# Antibody side chains against an antibiotic biosynthesis monooxygenase

The target is an antibiotic biosynthesis monooxygenase from Rhodobacterales.

Target sequence: MYARITPYKMKPGSKDAAMKIMDKLKDQIMALPGQHSFLNVLDDKAGSGYVVSTTELSETSPETAEKIKGLWANFASYIEGQPQAHSFEVLADWKR

Starting antibody Fv, numbered sequentially along each chain: VH: EVQLVESGGGLIQPGGSLRLSCAASGLTLSNYDMSWVRQAPGKGLEWVSVLYTGGFTRYAGSVKGRFTISRDNSKNTLYLQMNSLRAEDTAVYYCARDGMFFQFDVWGQGTTVTVSS VL: DIQMTQSPSSLSASVGDRVTITCRASQSVDDFINWYQQKPGKAPKLLIYATDNLQSGVPSRFSGSGSGTDFTLTISSLQPEDFATYYCQQVGSKGPRTFGPGTKVDIK

Predicted starting complex, target first:
């Protein structure tokens, strides 16, 4: 199990618009090859957030990488700068 | 200051090989997707190749199988190995930072490749 | 493959004019286009990303709009430094990173 973690900065006042867009994209996000889970967290006061996406695939194909970039483009008006994803191996994933 | 500097261009005969370099300063290349973009004399821009941070590569159909993009992290340098060169590969070659929205937000000044008999 | 057209291929305009450049994709492109300016002998410069987002350091007289297959770049009041060639670039998961053929903006 692998994770892509993307720190991002939300523009002030953008939370509700971003959540509506995220709801529209749910099926596309969860249809990504190997997609296991998706978590998006935000400290709204600071405007700092993280997207944590887990996948069964150790590597992302060029086609999938391009789809992920296209999904992020929907948020371009609501985030600051250019978020950069980092890849990790998942060492533990415990749920109730 | 972020800076990309291309080198290695020149005059080469058809069928020849050439390696372009792109030295980066002010950014760590391994943290960014990086592309090569070319422009033939008097023509528009053409995307050539991308190296994703995960190590995957993608190529334009016109260069697939002949060109190879790579990176040396210890030298913070991107490369484009060009084999089996053709006259239509004659262009200015730019390296560019390839952003999360597919935008090229940082460009080098380019290096010129001329493929001629 | 996605093909891009730009209209017009060239135009002449005076300082202060409103200029509109159109980019059309042969297929829908996830609703996003990037725009670049290029002056002779120089590398391209990013102006607009993801259709309507102004790049840092770019004057507010530049704006982008559009969706589906049709996109526009607008310069609200043309300045002397805006005489250049403008390129659109399609973005998205449906094809390669494809540039339009360019629109040259010349002084009248």
């Amino acid at each position: 199990m692998y994770a892509r973690i993307t720190p991002y900065k939300m523009k002030p006042g953008s939370k509700d618009a971003a959540m509506k867009i995220m709801d529209k994209l749910k099926d596309q996000i969860m249809a990504l090859p190997g997609q296991h889970s998706f978590l998006n967290v935000l400290d709204d006061k600071a405007g700092s957030g993280y997207v944590v996406s887990t996948t069964e695939l150790s590597e992302t194909s060029p086609e999938t990488a391009e789809k992920i970039k296209g999904l992020w483009a929907n948020f371009a008006s609501y985030i600051e700068g250019q978020p950069q994803a980092h890849s990790f191996e998942v060492l533990a994933d415990w749920k109730r | 200051e972020v800076q990309l500097v291309e080198s290695g261009g020149g005059l080469i005969q058809p069928g020849g090989s050439l390696r372009l370099s792109c030295a980066a300063s002010g950014l760590t290349l391994s943290n960014y997707d990086m592309s090569w973009v070319r422009q033939a004399p008097g023509k528009g821009l053409e995307w050539v190749s991308v190296l994703y941070t995960g190590g995957f590569t993608r190529y334009a159909g016109s260069v697939k199988g002949r060109f190879t993009i790579s990176r040396d992290n210890s030298k913070n340098t991107l490369y484009l190995q060009m084999n089996s060169l053709r006259a239509e590969d004659t262009a200015v070659y730019y390296c560019a930072r390839d952003g999360m929205f597919f935008q090229f937000d940082v460009w080098g000044q380019g290096t010129t490749v001329t493929v001629s008999s | 493959d996605i093909q891009m057209t730009q209209s017009p291929s060239s135009l002449s305009a005076s300082v202060g004019d409103r200029v509109t450049i159109t980019c059309r994709a042969s297929q829908s492109v996830d609703d996003f286009i990037n725009w670049y300016q290029q002056k002779p002998g120089k590398a391209p410069k990013l102006l607009i990303y993801a259709t309507d987002n102004l790049q840092s350091g770019v004057p507010s007289r530049f704006s982008g709009s559009g969706s589906g297959t049709d996109f526009t770049l607008t310069i609200s009041s043309l300045q002397p430094e805006d005489f250049a060639t403008y390129y659109c670039q399609q973005v998205g998961s449906k094809g390669p990173r494809t540039f339009g053929p360019g629109t040259k903006v010349d002084i009248k």

Every structure and outcome here is predicted, with a computed score standing in for experiment.

## Design 1: heavy D to E at position 33

Swapping D to E at position 33, in CDR-H1, leaves the ranking about the same. Both acids form a salt bridge with target K69, so this pairing appears to tolerate an extra methylene group. The starting antibody remains the best design so far.

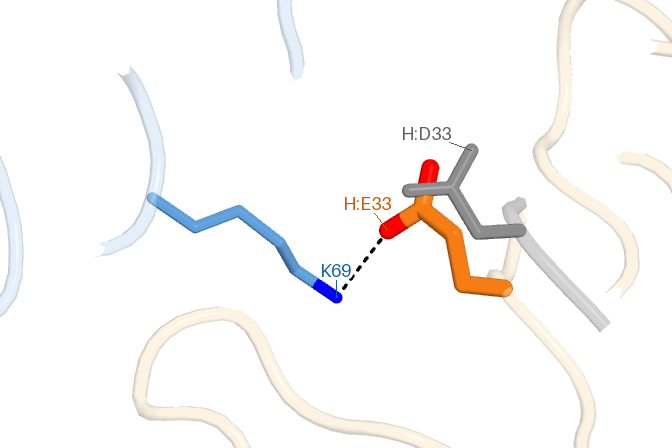
Heavy D to E at position 33 beside target K69, with the old side chain gray, the new one orange and target residues blue. Here and below, any dashes link polar atoms that lie close in one sampled model; the text goes by what most predictions agree on, which may be fewer bonds.

## Design 2: light S to H at position 93

The calculation is largely indifferent to S to H at position 93, in CDR-L3. Histidine rests against target K67 just as serine does, and its larger ring finds no new partner. Serine stays.

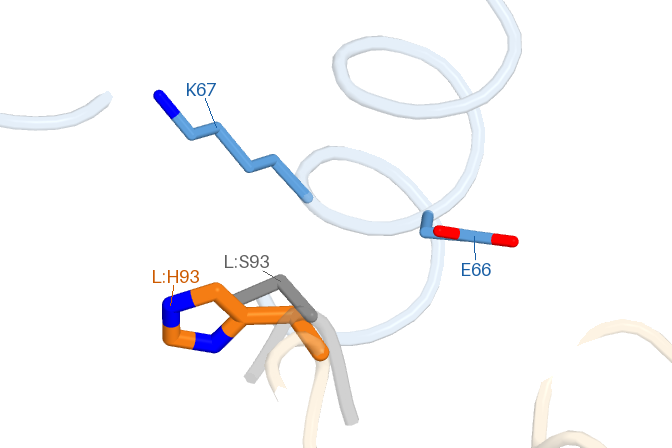
Light S to H at position 93, with target E66 and K67.

## Design 3: heavy D to E at position 33, R to N at 58 and Q to Y at 103

Together, D to E at position 33, R to N at position 58 and Q to Y at position 103 rank far better. This becomes the best design so far.

Heavy E33 keeps the salt bridge to target K69, now packs against it too, and hydrogen bonds through its backbone to target Q84. In CDR-H2, N58 gives up arginine's salt bridges to target E63 and E66, but still touches P62 and hydrogen bonds to E66. In CDR-H3, Y103 replaces glutamine's hydrogen bond to target Q82 with packing and a backbone bond.

Elsewhere, heavy T53 bonds to the backbone of target A85, and the backbone of heavy D98 to target Q84, while heavy D105 loses target Q82. The antibody seems to settle against the target's Q82–A85 loop, though this comparison cannot apportion credit among the swaps.

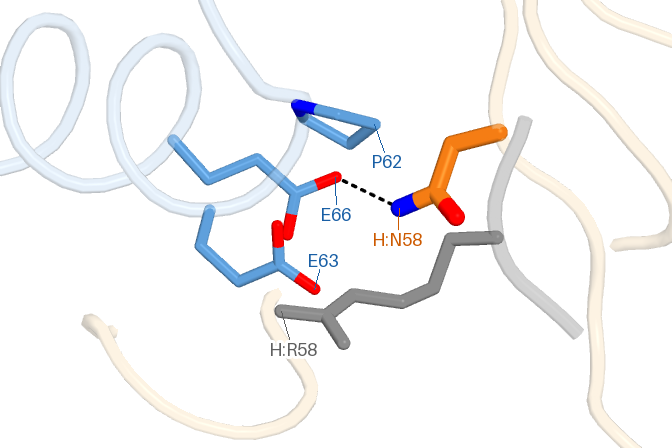
Heavy R to N at position 58, with target P62, E63 and E66.

## Design 4: light I to V at position 33

With I to V at position 33, in CDR-L1, the score hardly moves. Neither residue makes lasting contact with the target, so removing a methyl group has little to disturb at the interface. Isoleucine is retained.

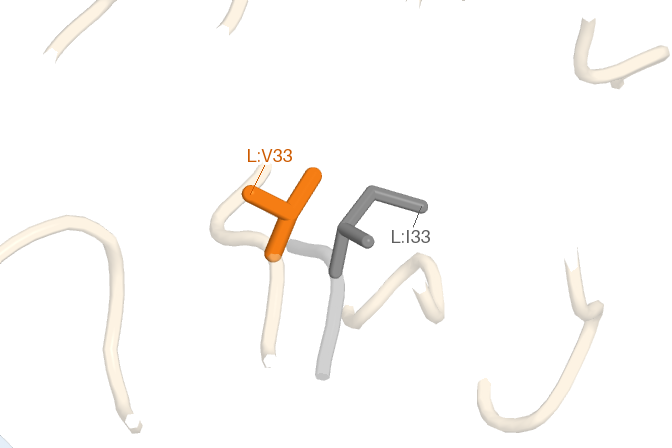
Light I to V at position 33, with no target residue near enough to draw.

## Design 5: light K to G at position 94

Changing K to G at position 94, in CDR-L3, is expected to hurt. Neither residue touches the target consistently, so contacts do not explain the result. Glycine may loosen the loop, or the lost charge may matter at a distance. Lysine stays.

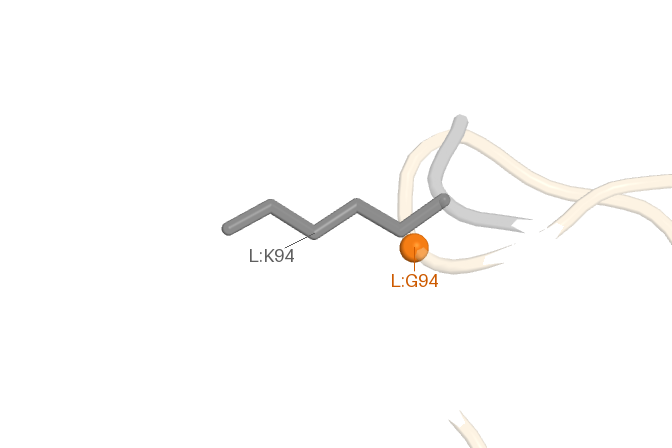
Light K to G at position 94, with the old binder laid onto the new pose and no target residue near enough to draw.

## Design 6: heavy N to D at position 58 and D to N at 98, light R to I at 97

The calculation strongly disfavors combining heavy N to D at position 58, heavy D to N at position 98 and light R to I at position 97. No reliable complex emerges, and Design 3 stands.

Before the swaps, heavy N58 hydrogen bonds to target E66, heavy D98 pairs with target K69, and light R97 pairs with E66. The swaps remove the charges behind those salt bridges and may put an acid beside E66. Any of these changes could be responsible.

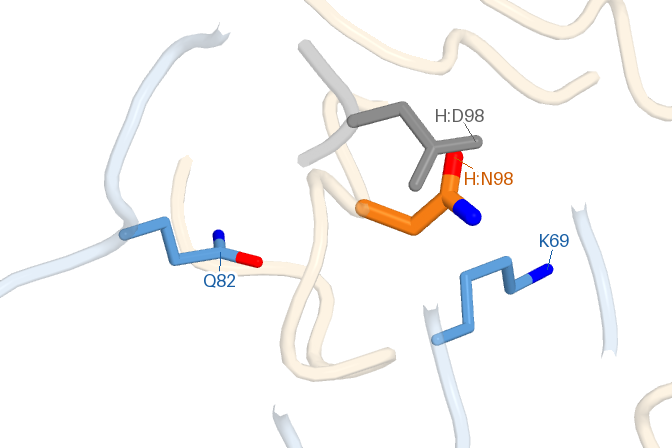
Heavy D to N at position 98, with target K69 and Q82.

## Design 7: heavy M to D at position 100

On its own, M to D at position 100, in CDR-H3, ranks far worse, and the antibody can no longer be placed with confidence. Methionine lies against target K69, W72, P83 and A85, and its backbone bonds to that of P83. Aspartate is probably too short to fill this largely nonpolar site, and its charge would be costly to shield from water. Methionine is kept.

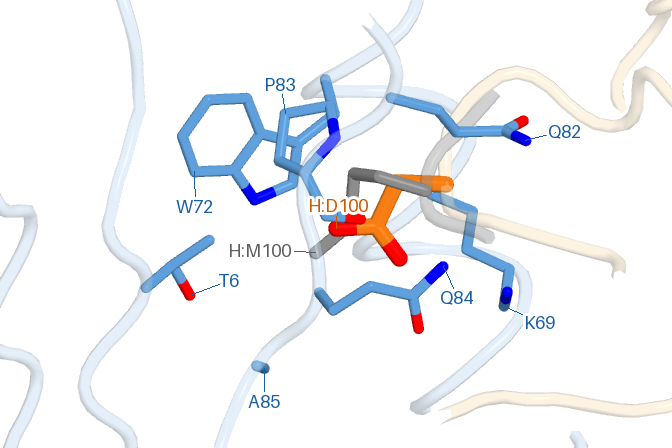
Heavy M to D at position 100, among target T6, K69, W72 and Q82–A85.

## Design 8: heavy G to V at position 99, M to W at 100 and Y to S at 103

A design with G to V at position 99, M to W at position 100 and Y to S at position 103 is far inferior by the score and is dropped. Its binding pose is uncertain, leaving only the old contacts to reason from. Valine could distort the backbone that heavy G99 presents to target K69, tryptophan could crowd methionine's site, and serine cannot cover target Q82 as tyrosine does. These effects cannot be separated.

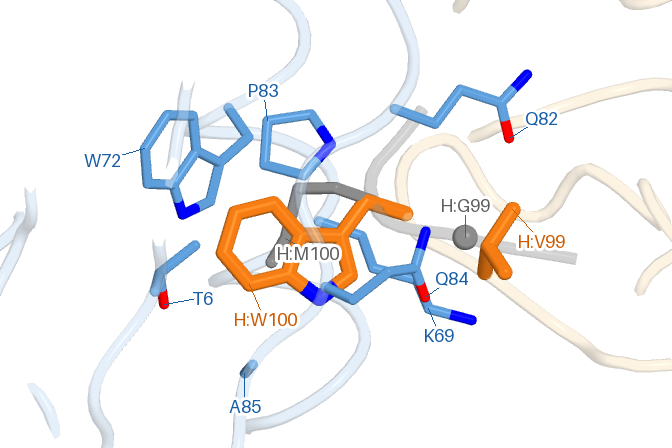
Heavy M to W at position 100 and G to V at position 99, with target T6, K69, W72 and Q82–A85.

## Design 9: heavy Y to Q at position 103

Swapping Y back to Q at position 103 is expected to hurt greatly. Glutamine only grazes target Q82, where tyrosine packs and makes a backbone bond. Heavy Y32 and E33 also lose their hold on target Q84, and heavy T53 its bond to target A85, despite new contacts elsewhere. This isolates tyrosine as an important part of Design 3, perhaps because its broad ring steadies the antibody against the whole loop. It stays.

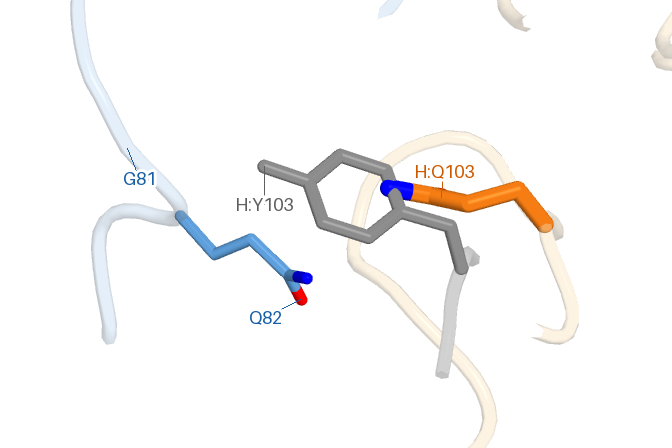
Heavy Y to Q at position 103, with target G81 and Q82.

## Design 10: heavy F to G at position 56

The calculation favors F to G at position 56, in CDR-H2, making this the best design so far. Phenylalanine packs against target T60, whereas glycine has no stable contact. Losing a contact does not explain the gain. The ring may fit awkwardly, or glycine may let the loop relax.

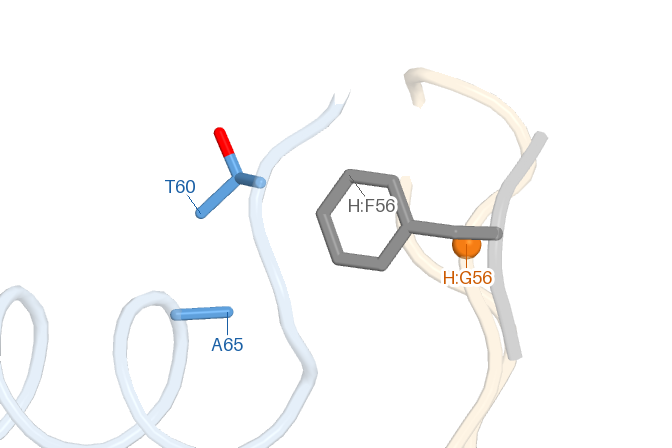
Heavy F to G at position 56, with target T60 and A65.

## Design 11: heavy Y to G at position 32

Replacing Y with G at position 32, in CDR-H1, ranks worse. Tyrosine packs against target Q84, while glycine merely brushes Q84 and A85, and neighboring heavy E33 loses its backbone bond to Q84. Heavy T53 gains packing on target A85 and H86, apparently without compensating. This ring seems to support the interface and is retained.

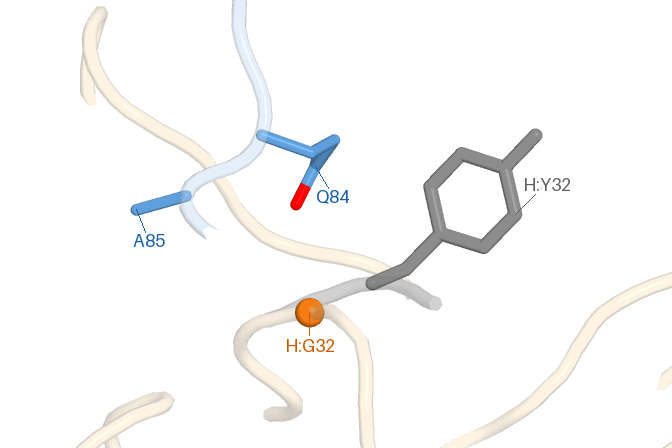
Heavy Y to G at position 32, with target Q84 and A85.

## Design 12: heavy Y to Q at position 103, with G56 present

Made in Design 10, Y to Q at position 103 is far inferior by the score. Glutamine does hydrogen bond to target Q82 here, but tyrosine's packing is gone, along with the bonds from heavy E33 and D98 to target Q84 and from heavy T53 to target A85. A polar contact with Q82 appears to be no substitute for the ring, so tyrosine remains.

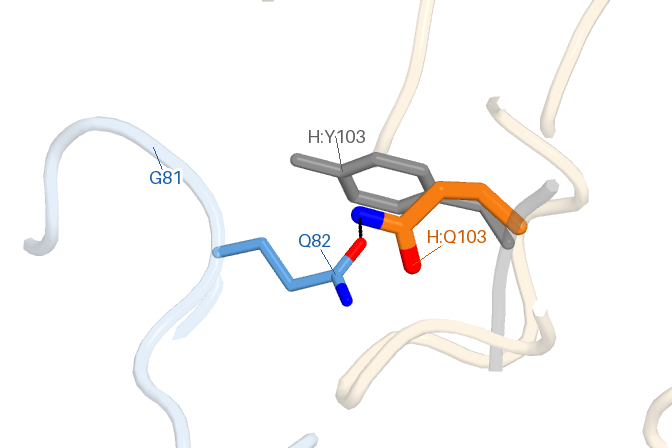
Heavy Y to Q at position 103 in the G56 background, with target G81 and Q82.

## Design 13: heavy D to E at position 98

Lengthening D to E at position 98, in CDR-H3, is strongly disfavored by the calculation. The salt bridge to target K69 survives, but the longer acid approaches the like charge of target E66 and loses its backbone bond to Q84. Bonds from heavy E33, T53 and M100 to the target's P83–A85 stretch also disappear. Unlike heavy position 33, this site seems unable to absorb the extra length. Aspartate stays.

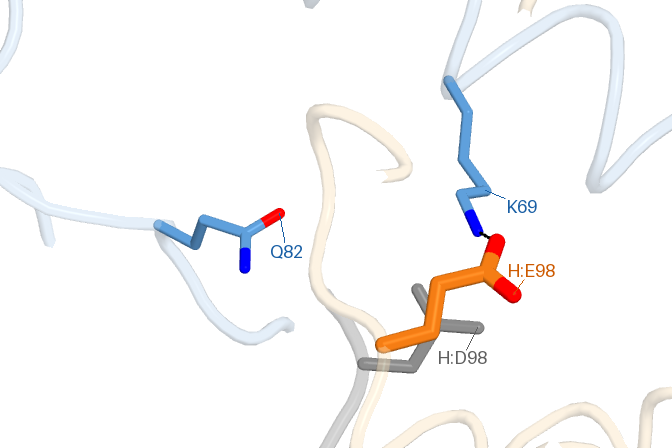
Heavy D to E at position 98, with target K69 and Q82.

## Design 14: heavy F to N at position 102

Swapping F to N at position 102, in CDR-H3, is expected to help, and gives a new best design so far. Asparagine preserves the packing on target K69 and the backbone bond to Q82, and adds hydrogen bonds to E66 and K69. A neutral amide plausibly suits these charged neighbors better than a nonpolar ring. The gain comes even though heavy D98 loses its salt bridge to K69.

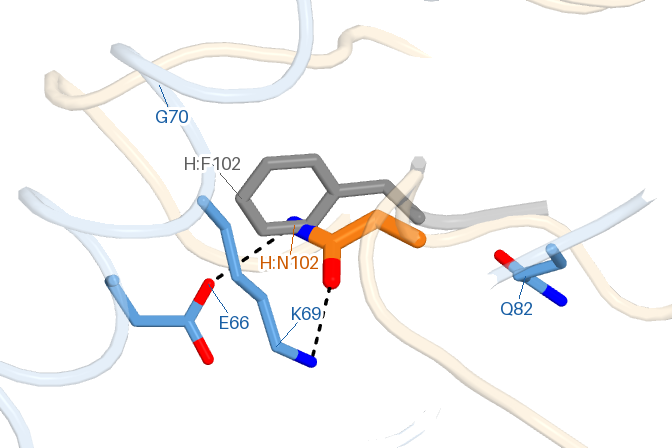
Heavy F to N at position 102, with target E66, K69, G70 and Q82.

## Design 15: heavy N to Q at position 102

Extending N to Q at position 102 ranks about level, so asparagine is kept. Glutamine retains the packing on target K69 and the backbone bond to Q82, but lacks the hydrogen bonds to E66 and K69. Those bonds therefore seem dispensable. The advantage over phenylalanine may lie in having a slimmer, polar side chain.

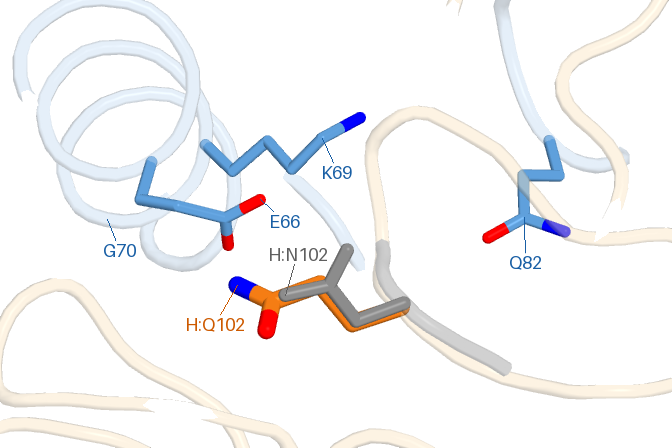
Heavy N to Q at position 102, with target E66, K69, G70 and Q82.

## Design 16: heavy Y to F at position 52 and M to Y at 100, light F to G at 32

Combining heavy Y to F at position 52, heavy M to Y at position 100 and light F to G at position 32 ranks far worse, and none is adopted.

In CDR-H2, F52 packs more widely but lacks the hydroxyl to hydrogen bond with target E66. Heavy Y100 occupies methionine's site and reaches target I68, but trades the backbone bond with P83 for one with Q82. Light G32 gives up phenylalanine's packing on target A73 and N74. The extra packing apparently fails to offset the losses, though no individual swap can be blamed.

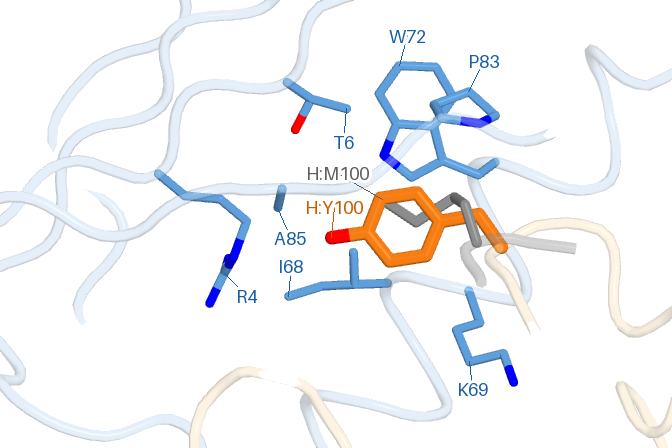
Heavy M to Y at position 100, with target R4, T6, I68, K69, W72, P83 and A85.

## What the predictions favor against this target

Design 14 is the best overall and ranks far better than the start, with a confidently predicted interface. Its heavy chain carries the new residues E33, G56, N58, N102 and Y103, and its light chain is unchanged.

Its sequence: VH: EVQLVESGGGLIQPGGSLRLSCAASGLTLSNYEMSWVRQAPGKGLEWVSVLYTGGGTNYAGSVKGRFTISRDNSKNTLYLQMNSLRAEDTAVYYCARDGMFNYFDVWGQGTTVTVSS VL: DIQMTQSPSSLSASVGDRVTITCRASQSVDDFINWYQQKPGKAPKLLIYATDNLQSGVPSRFSGSGSGTDFTLTISSLQPEDFATYYCQQVGSKGPRTFGPGTKVDIK

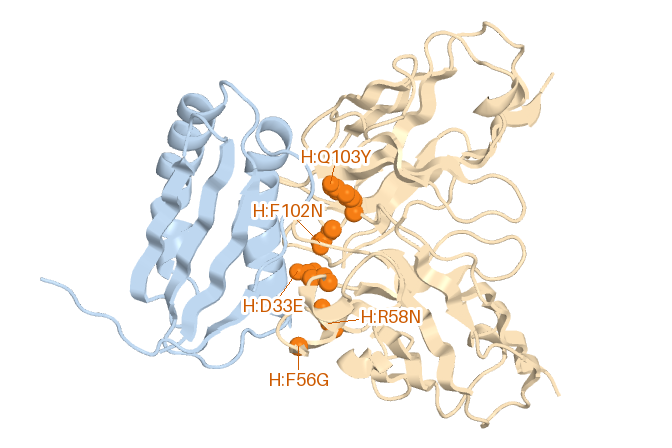
The whole final complex, with the target pale blue, the binder pale orange and side chains that differ from the start as orange spheres.

The predictions favor a binder that spans the target's P62–S77 helical surface and its Q82–A85 loop. Along the loop, they favor tyrosine at heavy 103 against Q82 and at heavy 32 against Q84, supported by backbone hydrogen bonds. Between helix and loop, heavy M100 supplies a flexible nonpolar side chain against W72 and P83. Heavy F101 packs alongside it, although that position is never varied.

Around target E66 and K69, the calculation prefers an acid at heavy 33, the short acid at heavy 98 and a neutral amide at heavy 102. Heavy Y52, N58 and G99 and light F32 and R97 also contact the helical surface, but are changed only in combination, so their individual worth is uncertain. Away from the central contacts, glycine is preferred to phenylalanine at heavy 56.

The swaps predicted to hurt are aspartate at heavy 100, glutamate at heavy 98, removal of the ring at heavy 32 or 103, and glycine at light 94. Above all, the predictions favor keeping the hold on the Q82–A85 loop.